The target is a tail assembly protein G domain-containing protein from Vibrio, possibly a single domain of it: MYLHTLPISVGSKTFVLSEFTALDRLRDLEYTVEQPEEEVLGDNASDKEKMAYGLRREQIILDQVTHSIALSLVHQHRSDDNNVHEYAHVLELQNTVKAQWPNRKVNEAYELLKKLNDPKFEPEEESEPKEPQDPPTPEKS

The starting binder is a miniprotein of 74 residues: SERRRELEARLALLQQFEAWIAGLFANLVGAIEITPEEFAALSLRDQRAVRSRQPTRRYIRQDIREVQRELAAL

This is the structural model for those sequences.
């Protein structure tokens, strides 16, 4: 209720992404700050070394993106009485997303999450059913 | 010649890697074609991601140019 949500379908399952709570924001920022600092390749790096560097950077980005997605997904199962929202569960969801979601769906989820966390987010009206335009109607006449 | 074939094979590999990196950038944040204004509007994390990809692109492009120069000299 207090968090905006958007659905995402992955295979036959539907998941619910939520905007971040204040704690989610802090955890996500802390995760980002704790990523390794940017490495600098030497001038004589081989082709293989350059490729391996690029792969390490992409792994770091994938970890950051899936961490954000997992923080959002965990709210689907919150209950005051029956569940403990443990960070370990967030990390389990992160690993599940990395292992099971197609890359296209990871990217879709990240874009939806950025929209949810945008201060200008417009729920529902913005999801615009491709039939946008009752409005422009200055039909006038 | 054998040297030409070696250079052409390396060029193909570098170009495949460049395309692979471009595909990943297009899948995350759209970092491949970003203006300074768009960059400034990104979160710290997305700015770091964009920054972290730039050295790889630069290195690969430099190597591609070098291989192309050597091919032209044969």
């Amino acid at each position: 209720m207090y968090l905006h949500t958007l659905p995402i379908s992955v295979g036959s399952k539907t998941f619910v992404l939520s905007e971040f709570t204040a704690l989610d924001r802090l955890r996500d920022l802390e995760y980002t700050v704790e990523q390794p600092e940017e490495e600098v390749l030497g001038d004589n790096a081989s082709d293989k070394e350059k490729m391996a560097y690029g792969l390490r950077r992409e792994q770091i980005i994938l970890d950051q993106v899936t961490h954000s997605i997992a923080l959002s997904l965990v709210h689907q199962h919150r209950s005051d009485d029956n569940n403990v929202h443990e960070y370990a569960h967030v990390l389990e969801l992160q690993n599940t997303v990395k292992a099971q979601w197609p890359n296209r769906k990871v990217n879709e989820a990240y874009e939806l999450l950025k929209k949810l966390n945008d201060p200008k987010f417009e729920p529902e009206e913005e999801s615009e059913p491709k039939e946008p335009q009752d409005p422009p109607t200055p039909e006038k006449s | 010649s054998e040297r030409r074939r070696e250079l052409e094979a390396r060029l193909a590999l570098l170009q495949q890697f460049e395309a692979w990196i471009a595909g990943l950038f297009a899948n995350l944040v759209g970092a491949i074609e970003i203006t300074p204004e768009e960059f400034a509007a990104l979160s710290l994390r997305d700015q770091r991601a964009v920054r972290s990809r730039q050295p790889t692109r630069r290195y690969i492009r430099q190597d591609i140019r070098e291989v192309q120069r050597e091919l032209a000299a044969l």

The site on the target is mostly helical. Nonpolar Met51, Leu55 and Ile61 lie among charged Asp47, Lys50, Arg57 and Glu58, with Leu41 in a neighboring loop and Asn107 and Tyr110 on another helix. The binder meets this surface with its first and third helices, and all edits are to the binder. Every structure and binding outcome here is a computed prediction, not a laboratory measurement.

Is predicted binding lost with phenylalanine in place of Arg48 and valine in place of Thr56? Yes, it declines, and the starting design stays. In the third helix, Arg48 only grazes target Thr32, while Thr56 brushes target Lys50, Tyr53 and Gly54. The mutant cannot be placed reliably on the target, and such light contacts do not explain the decline.

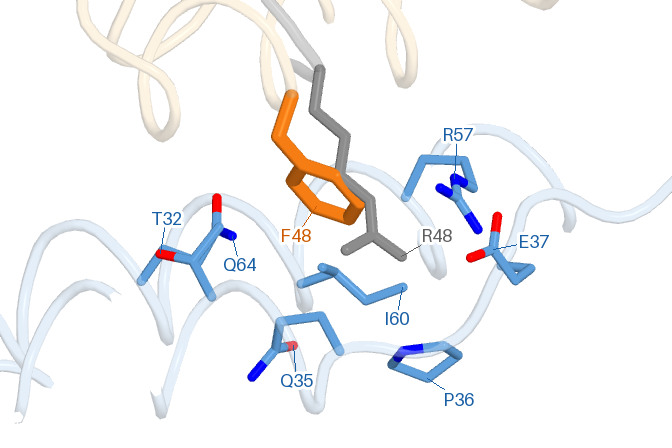
Phenylalanine (orange) in place of Arg48 (gray), with target residues in blue, including Thr32, Arg57 and Gln64. Only one of the repeated predictions is pictured each time, with dashes for its possible hydrogen bonds; some don't hold up in repeat predictions, and the text doesn't count them.

Do methionine in place of Arg45 and serine in place of Asp63 weaken or strengthen predicted binding? They strengthen it greatly, and both third-helix edits are kept. Asp63 forms a salt bridge with target Lys50 but sits close to the negative charge of target Asp47. Neutral serine hydrogen-bonds to both, plausibly relieving a repulsion. Met45 gives up arginine's salt bridge to target Asp28 and its hydrogen bonds, yet still rests against target Gln64 and Tyr110. Either edit, or both, could supply the gain.

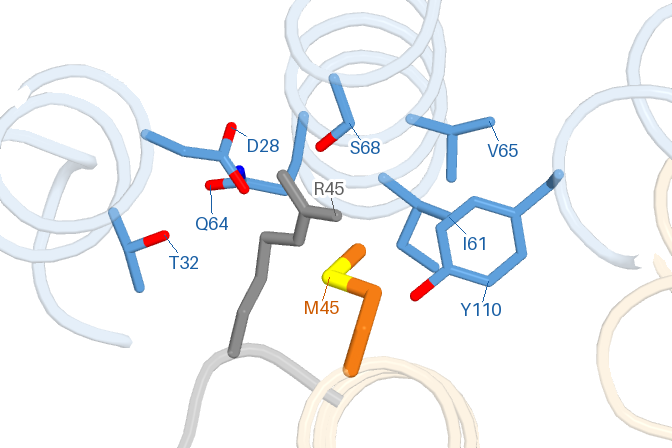
Methionine in place of Arg45, with target residues including Asp28, Gln64 and Tyr110.

Good or bad for predicted binding: glutamate in place of Asn27 and arginine in place of Glu66? Good, and this mutant becomes the best design so far. In the first helix, Asn27 merely leans on target Asn107, whereas glutamate accepts a hydrogen bond from it, which may help. In the third helix, Glu66 has no steady partner, and arginine lands near the like charge of target Lys50, with no evident benefit. Binder Trp20 also gains contact with target Glu58.

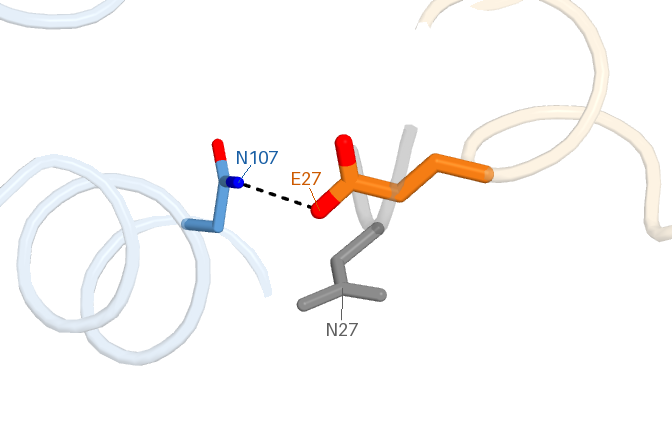
Glutamate in place of Asn27, with target Asn107.

Would glutamate in place of Gln15 and leucine in place of Val67 be a gain or a loss for predicted binding? Neither one, so they are set aside. Position 15, in the first helix, has no lasting target contact with either side chain. Leucine reaches farther from the third helix than valine but only skims target Asp47. Both positions seem too peripheral for these edits to matter.

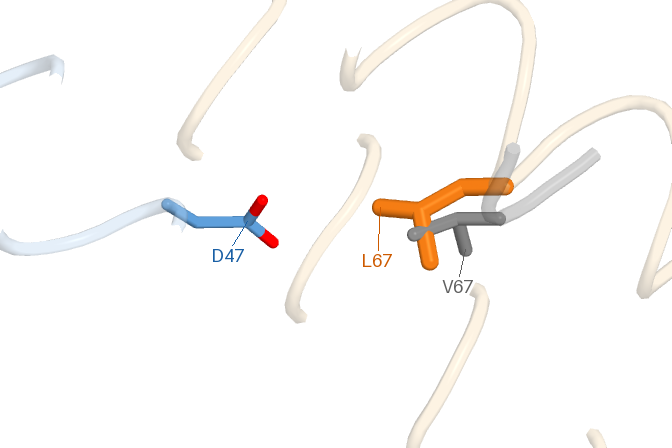
Leucine in place of Val67, with target Asp47.

Is modelled binding lost with tyrosine in place of Leu24 and arginine in place of Tyr59? Yes, it falls sharply. Leu24, in the first helix, lies against target Glu58, a contact tyrosine fails to keep. In the third helix, Arg59 adds hydrogen bonds to the target backbone at Gly42 and Asp43, but loses the ring's contact with target Tyr53 and brings positive charge beside target Lys50. The extra hydrogen bonds apparently cannot make up for these costs.

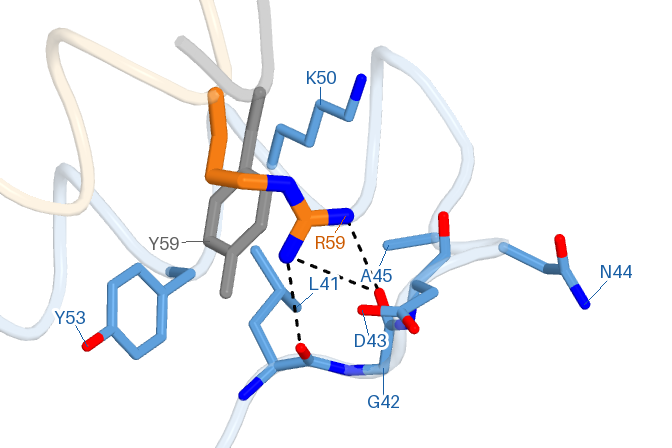
Arginine in place of Tyr59, with the target's Leu41 to Ala45, Lys50 and Tyr53.

Do aspartate in place of Ile32 and methionine in place of Ala49 weaken or strengthen computed binding? They strengthen it, and both are carried forward. Ala49, in the third helix, scarcely reaches target Ile61, while the long, flexible methionine settles against both Ile61 and Tyr110 of the target. Binder position 32 is in a loop and has no steady target contact before or after. Filling nonpolar space is the likelier explanation, though the loop edit may contribute.

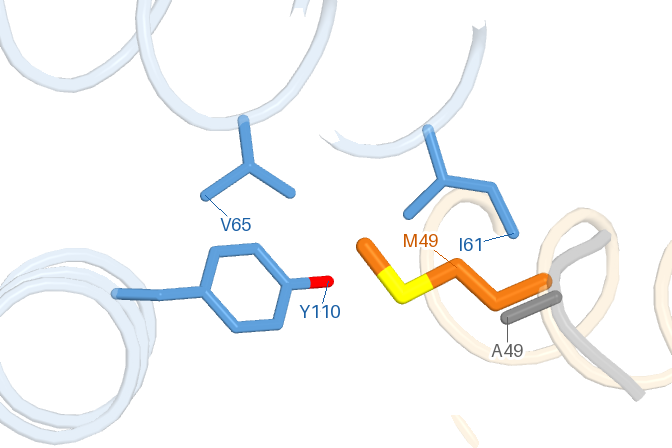
Methionine in place of Ala49, with target Ile61, Val65 and Tyr110.

Good or bad for predicted binding, now on this updated design: phenylalanine in place of Arg48 and valine in place of Thr56? Very bad. In the best design so far, Arg48 rests on target Thr32, and Thr56 on target Tyr53 and Gly54. The mutant sits differently, with Phe48 against target Gln64 and Val56 just reaching target Leu29. Binder Leu13 and Pro55 lose their contacts with target Met51 and Tyr53, so the disturbance extends beyond the edited residues.

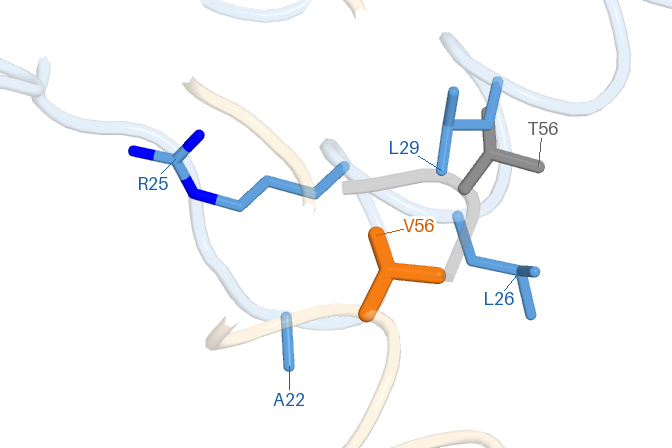
Valine in place of Thr56, with the earlier binder overlaid on the mutant's pose and target Ala22, Arg25, Leu26 and Leu29 drawn.

Would arginine in place of Ala12 and phenylalanine in place of Arg48 be a gain or a loss for modelled binding? Neither one, and the best design so far is unchanged. Position 12, in the first helix, stays clear of the target. Phe48 trades contact with target Thr32 for the target's nonpolar Ile60 and Ile61. Since phenylalanine is tolerated here, suspicion for the two earlier losses involving it falls on Val56, which matches threonine in shape but lacks its hydroxyl.

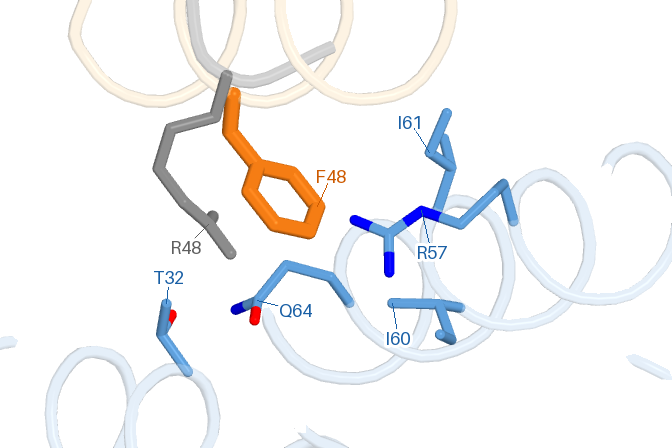
Phenylalanine in place of Arg48, with target residues including Thr32, Ile60 and Ile61.

Is predicted binding lost with leucine in place of Phe17 and lysine in place of Arg66? Yes, by a wide margin. From the first helix, Phe17 spans target Met51, Gly54 and Leu55, using the room left by glycine's lack of a side chain. Leucine reaches only Met51. Arg66, which by now forms a salt bridge with target Asp47, gives way to a lysine with no steady partner. Preserving nonpolar character and charge seems insufficient when shape and reach change.

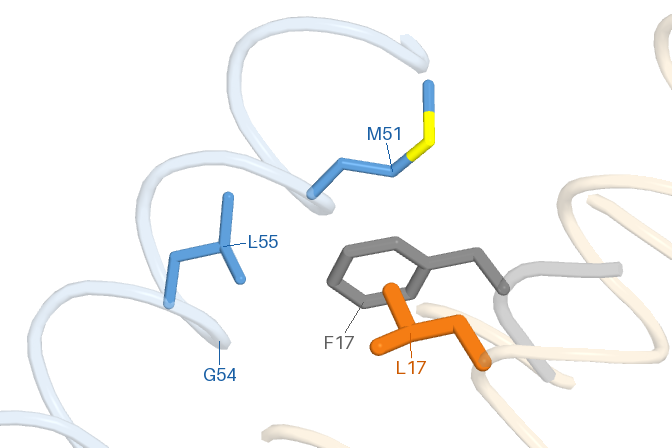
Leucine in place of Phe17, with target Met51, Gly54 and Leu55.

Do methionine in place of Leu14 and isoleucine in place of Asp46 weaken or strengthen predicted binding? They weaken it greatly. Asp46, in the third helix, hydrogen-bonds to target Tyr110 and pairs with the charge of target Lys114. Isoleucine touches both but can form neither bond. In the first helix, Met14 keeps leucine's contact with target Asp47 but loses target Met51. Either loss could be responsible.

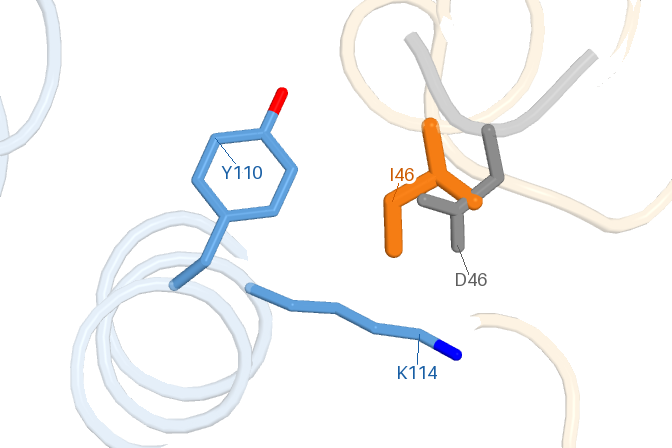
Isoleucine in place of Asp46, with target Tyr110 and Lys114.

Good or bad for computed binding: leucine in place of Arg10 and glutamine in place of Phe17? Bad. Leu10, in the first helix, still touches target Asp47 but cannot replace arginine's salt bridge. Gln17 hydrogen-bonds to the backbone of target Met51 while leaving target Gly54 and Leu55, and a polar amide is probably a poor match for that nonpolar patch.

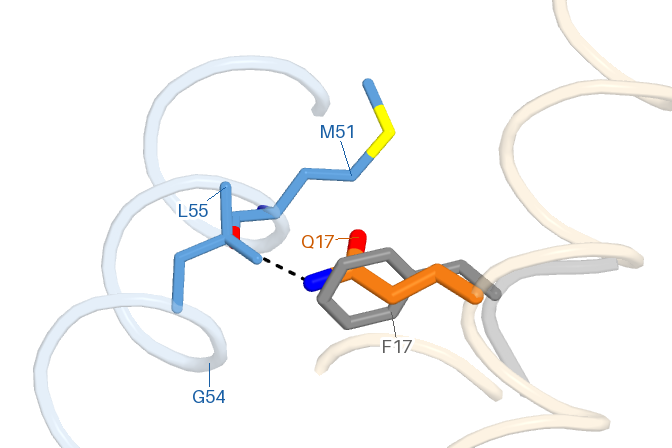
Glutamine in place of Phe17, with target Met51, Gly54 and Leu55.

Would tyrosine in place of Phe17 and phenylalanine in place of Tyr59 be a gain or a loss for predicted binding? A loss. One ring gains a hydroxyl and the other sheds one. Tyr17 hydrogen-bonds to the target backbone at Met51 and Leu55 but no longer nestles against target Gly54 and Leu55. Phe59 keeps its neighbors but lacks the hydrogen bond to the backbone of target Leu41. A hydroxyl may thus be unwelcome at 17, useful at 59, or both.

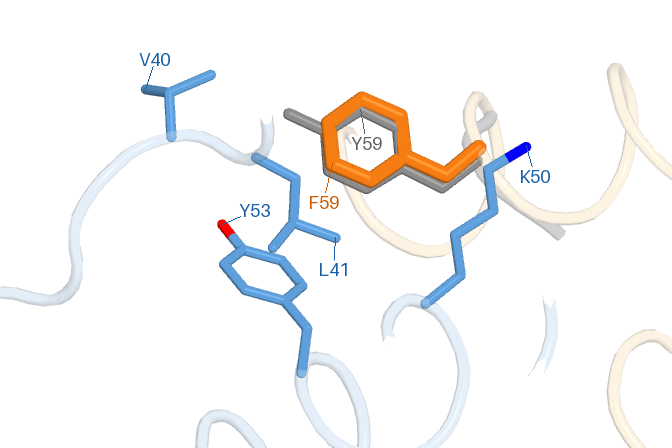
Phenylalanine in place of Tyr59, with target Val40, Leu41, Lys50 and Tyr53.

Is modelled binding lost with glutamine in place of both Tyr59 and Arg66? Yes, it declines. Gln59 stays against target Lys50 but lets go of target Leu41 and Tyr53, and neutral Gln66 loses the salt bridge to target Asp47. Binder Pro55 and Thr56 also part from target Tyr53, suggesting that the ring at 59 helps seat this stretch of helix.

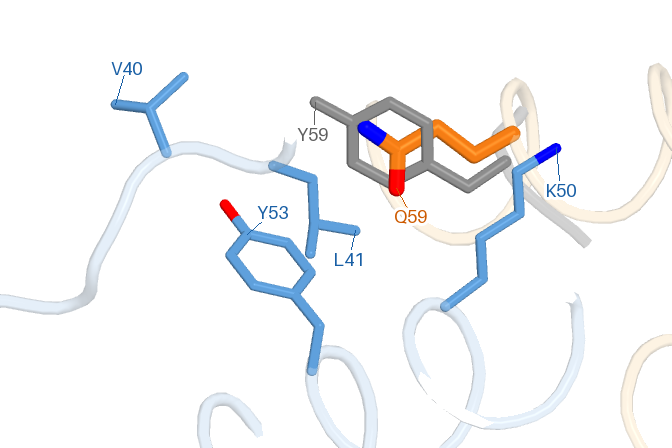
Glutamine in place of Tyr59, with target Val40, Leu41, Lys50 and Tyr53.

Do tyrosine in place of Ser52 and methionine in place of Arg53 weaken or strengthen predicted binding? They weaken it severely. In the third helix, Ser52 hydrogen-bonds to target Arg57, while Arg53 lies along target Ile61 and forms a salt bridge with target Glu58. No trustworthy arrangement emerges for the mutant, so crowding by tyrosine and loss of the charge pair are only possible causes.

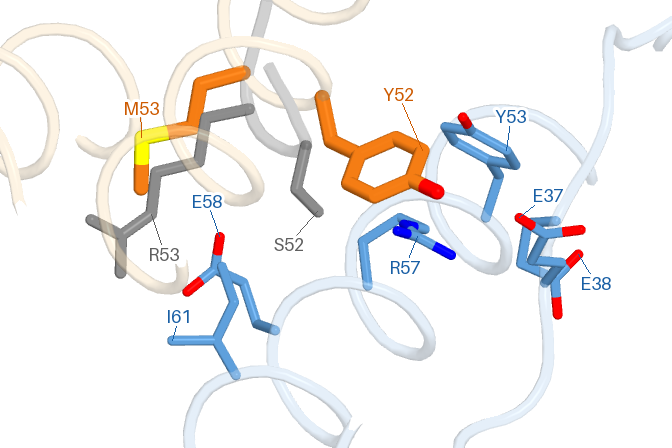
Tyrosine in place of Ser52 and methionine in place of Arg53, overlaid on the earlier design's pose, with target residues including Arg57, Glu58 and Ile61.

Good or bad for modelled binding: methionine in place of Phe17 and threonine in place of Ser63? Very bad. Methionine lacks the flat ring that covers target Met51, Gly54 and Leu55. Threonine keeps a hydroxyl, but its extra methyl might hinder the hydrogen bonds that serine makes with target Asp47 and Lys50. The mutant's placement is too uncertain to confirm either idea.

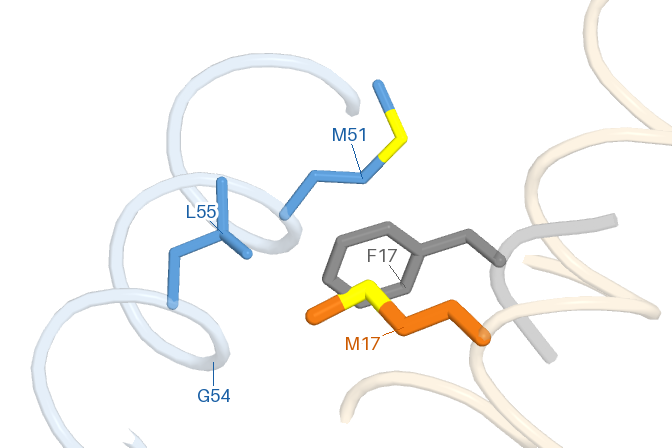
Methionine in place of Phe17, with target Met51, Gly54 and Leu55.

Would glutamate in place of Arg48 and aspartate in place of Tyr59 be a gain or a loss for computed binding? A loss. Glu48 drops the contact with target Thr32. Asp59 touches target Lys50 without forming a salt bridge, and loses target Leu41 and Tyr53. As with glutamine at 59, binder Pro55 and Thr56 come away from target Tyr53, which again argues for a large ring here.

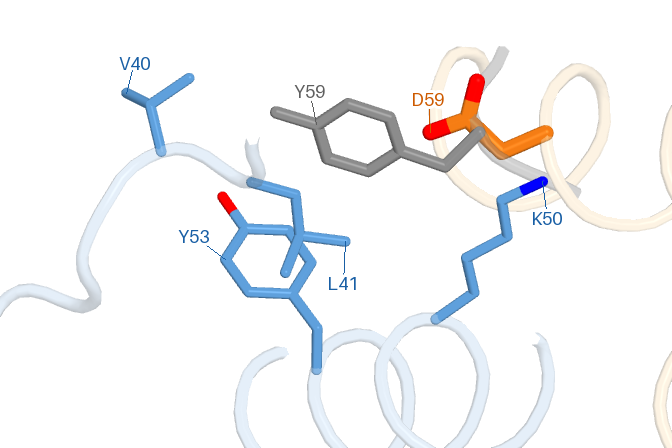
Aspartate in place of Tyr59, with target Val40, Leu41, Lys50 and Tyr53.

Is predicted binding lost with lysine in place of Leu14 and glutamine in place of Arg66? Yes, it drops steeply. Leu14 fits against target Asp47 and Met51, whereas lysine only grazes them, despite a charge that could pair with the aspartate. Gln66 reduces the salt bridge with target Asp47 to a faint touch. Binder Trp20 also loses target Leu55, so the first helix may be sitting less snugly.

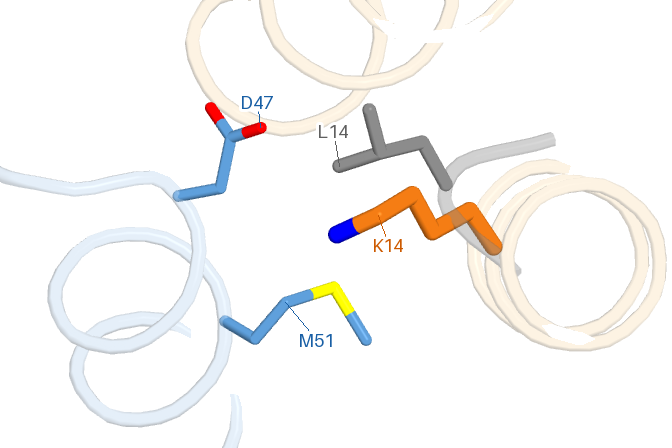
Lysine in place of Leu14, with target Asp47 and Met51.

Do tyrosine in place of Phe17 and histidine in place of Ser63 weaken or strengthen modelled binding? They weaken it greatly, leaving no dependable structure from which to read new contacts. Tyr17 again puts a hydroxyl at a position facing target Met51 and Leu55, and histidine may be too bulky for serine's spot by target Asp47 and Lys50. The earlier Tyr17 mutant loses less, which hints at a cost from histidine, although that mutant also differs at 59.

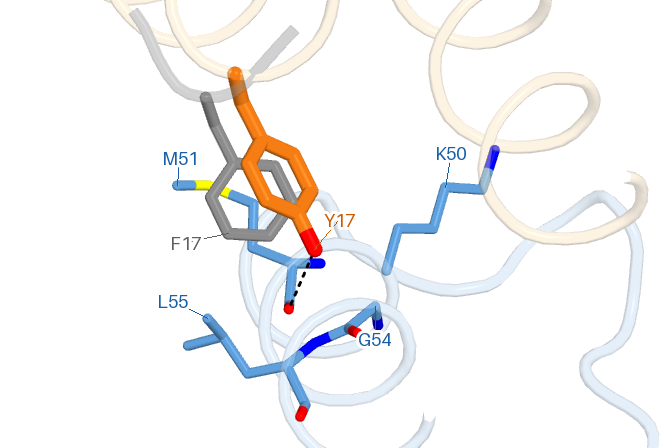
Tyrosine in place of Phe17, with target Lys50, Met51, Gly54 and Leu55.

The best design overall carries Glu27, Asp32, Met45, Met49, Ser63 and Arg66. It is predicted to bind far better than the starting design, and its interface is modelled with confidence.

Its sequence is: SERRRELEARLALLQQFEAWIAGLFAELVGADEITPEEFAALSLMDQRMVRSRQPTRRYIRQSIRRVQRELAAL

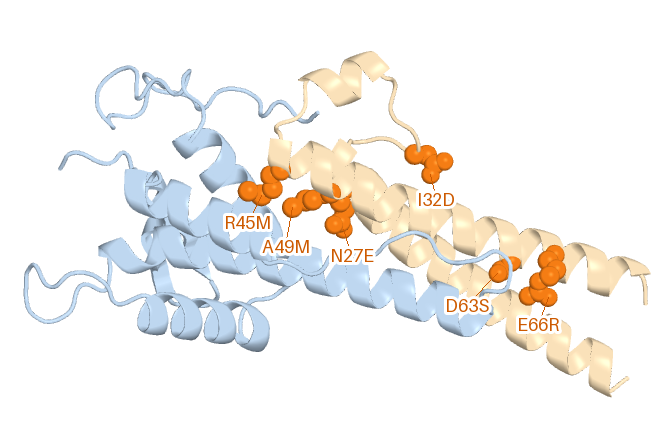
The whole final complex, with the target pale blue, the binder pale orange and side chains that differ from the start as orange spheres.

The predictions favor a binder that covers the target's nonpolar patches and matches the charges around them, although paired edits leave each position's share uncertain. On the first helix, they favor phenylalanine at 17 over target Met51, Gly54 and Leu55, flanked by nonpolar Leu14, Trp20 and Leu24, with Glu27 accepting a hydrogen bond from target Asn107. On the third, they favor methionines at 45 and 49 against target Tyr110, threonine at 56, and tyrosine at 59, whose ring meets target Tyr53 while its hydroxyl reaches the backbone of target Leu41.

Among the polar contacts, they favor a small, neutral serine at 63 between target Asp47 and Lys50, arginines at 10 and 66 for target Asp47, serine at 52 for target Arg57, arginine at 53 for target Glu58, and aspartate at 46 for target Tyr110 and Lys114. They weigh against removing these salt bridges, adding bulk at 52 or 63, and replacing the rings at 17 and 59, even with close relatives or side chains that offer extra hydrogen bonds.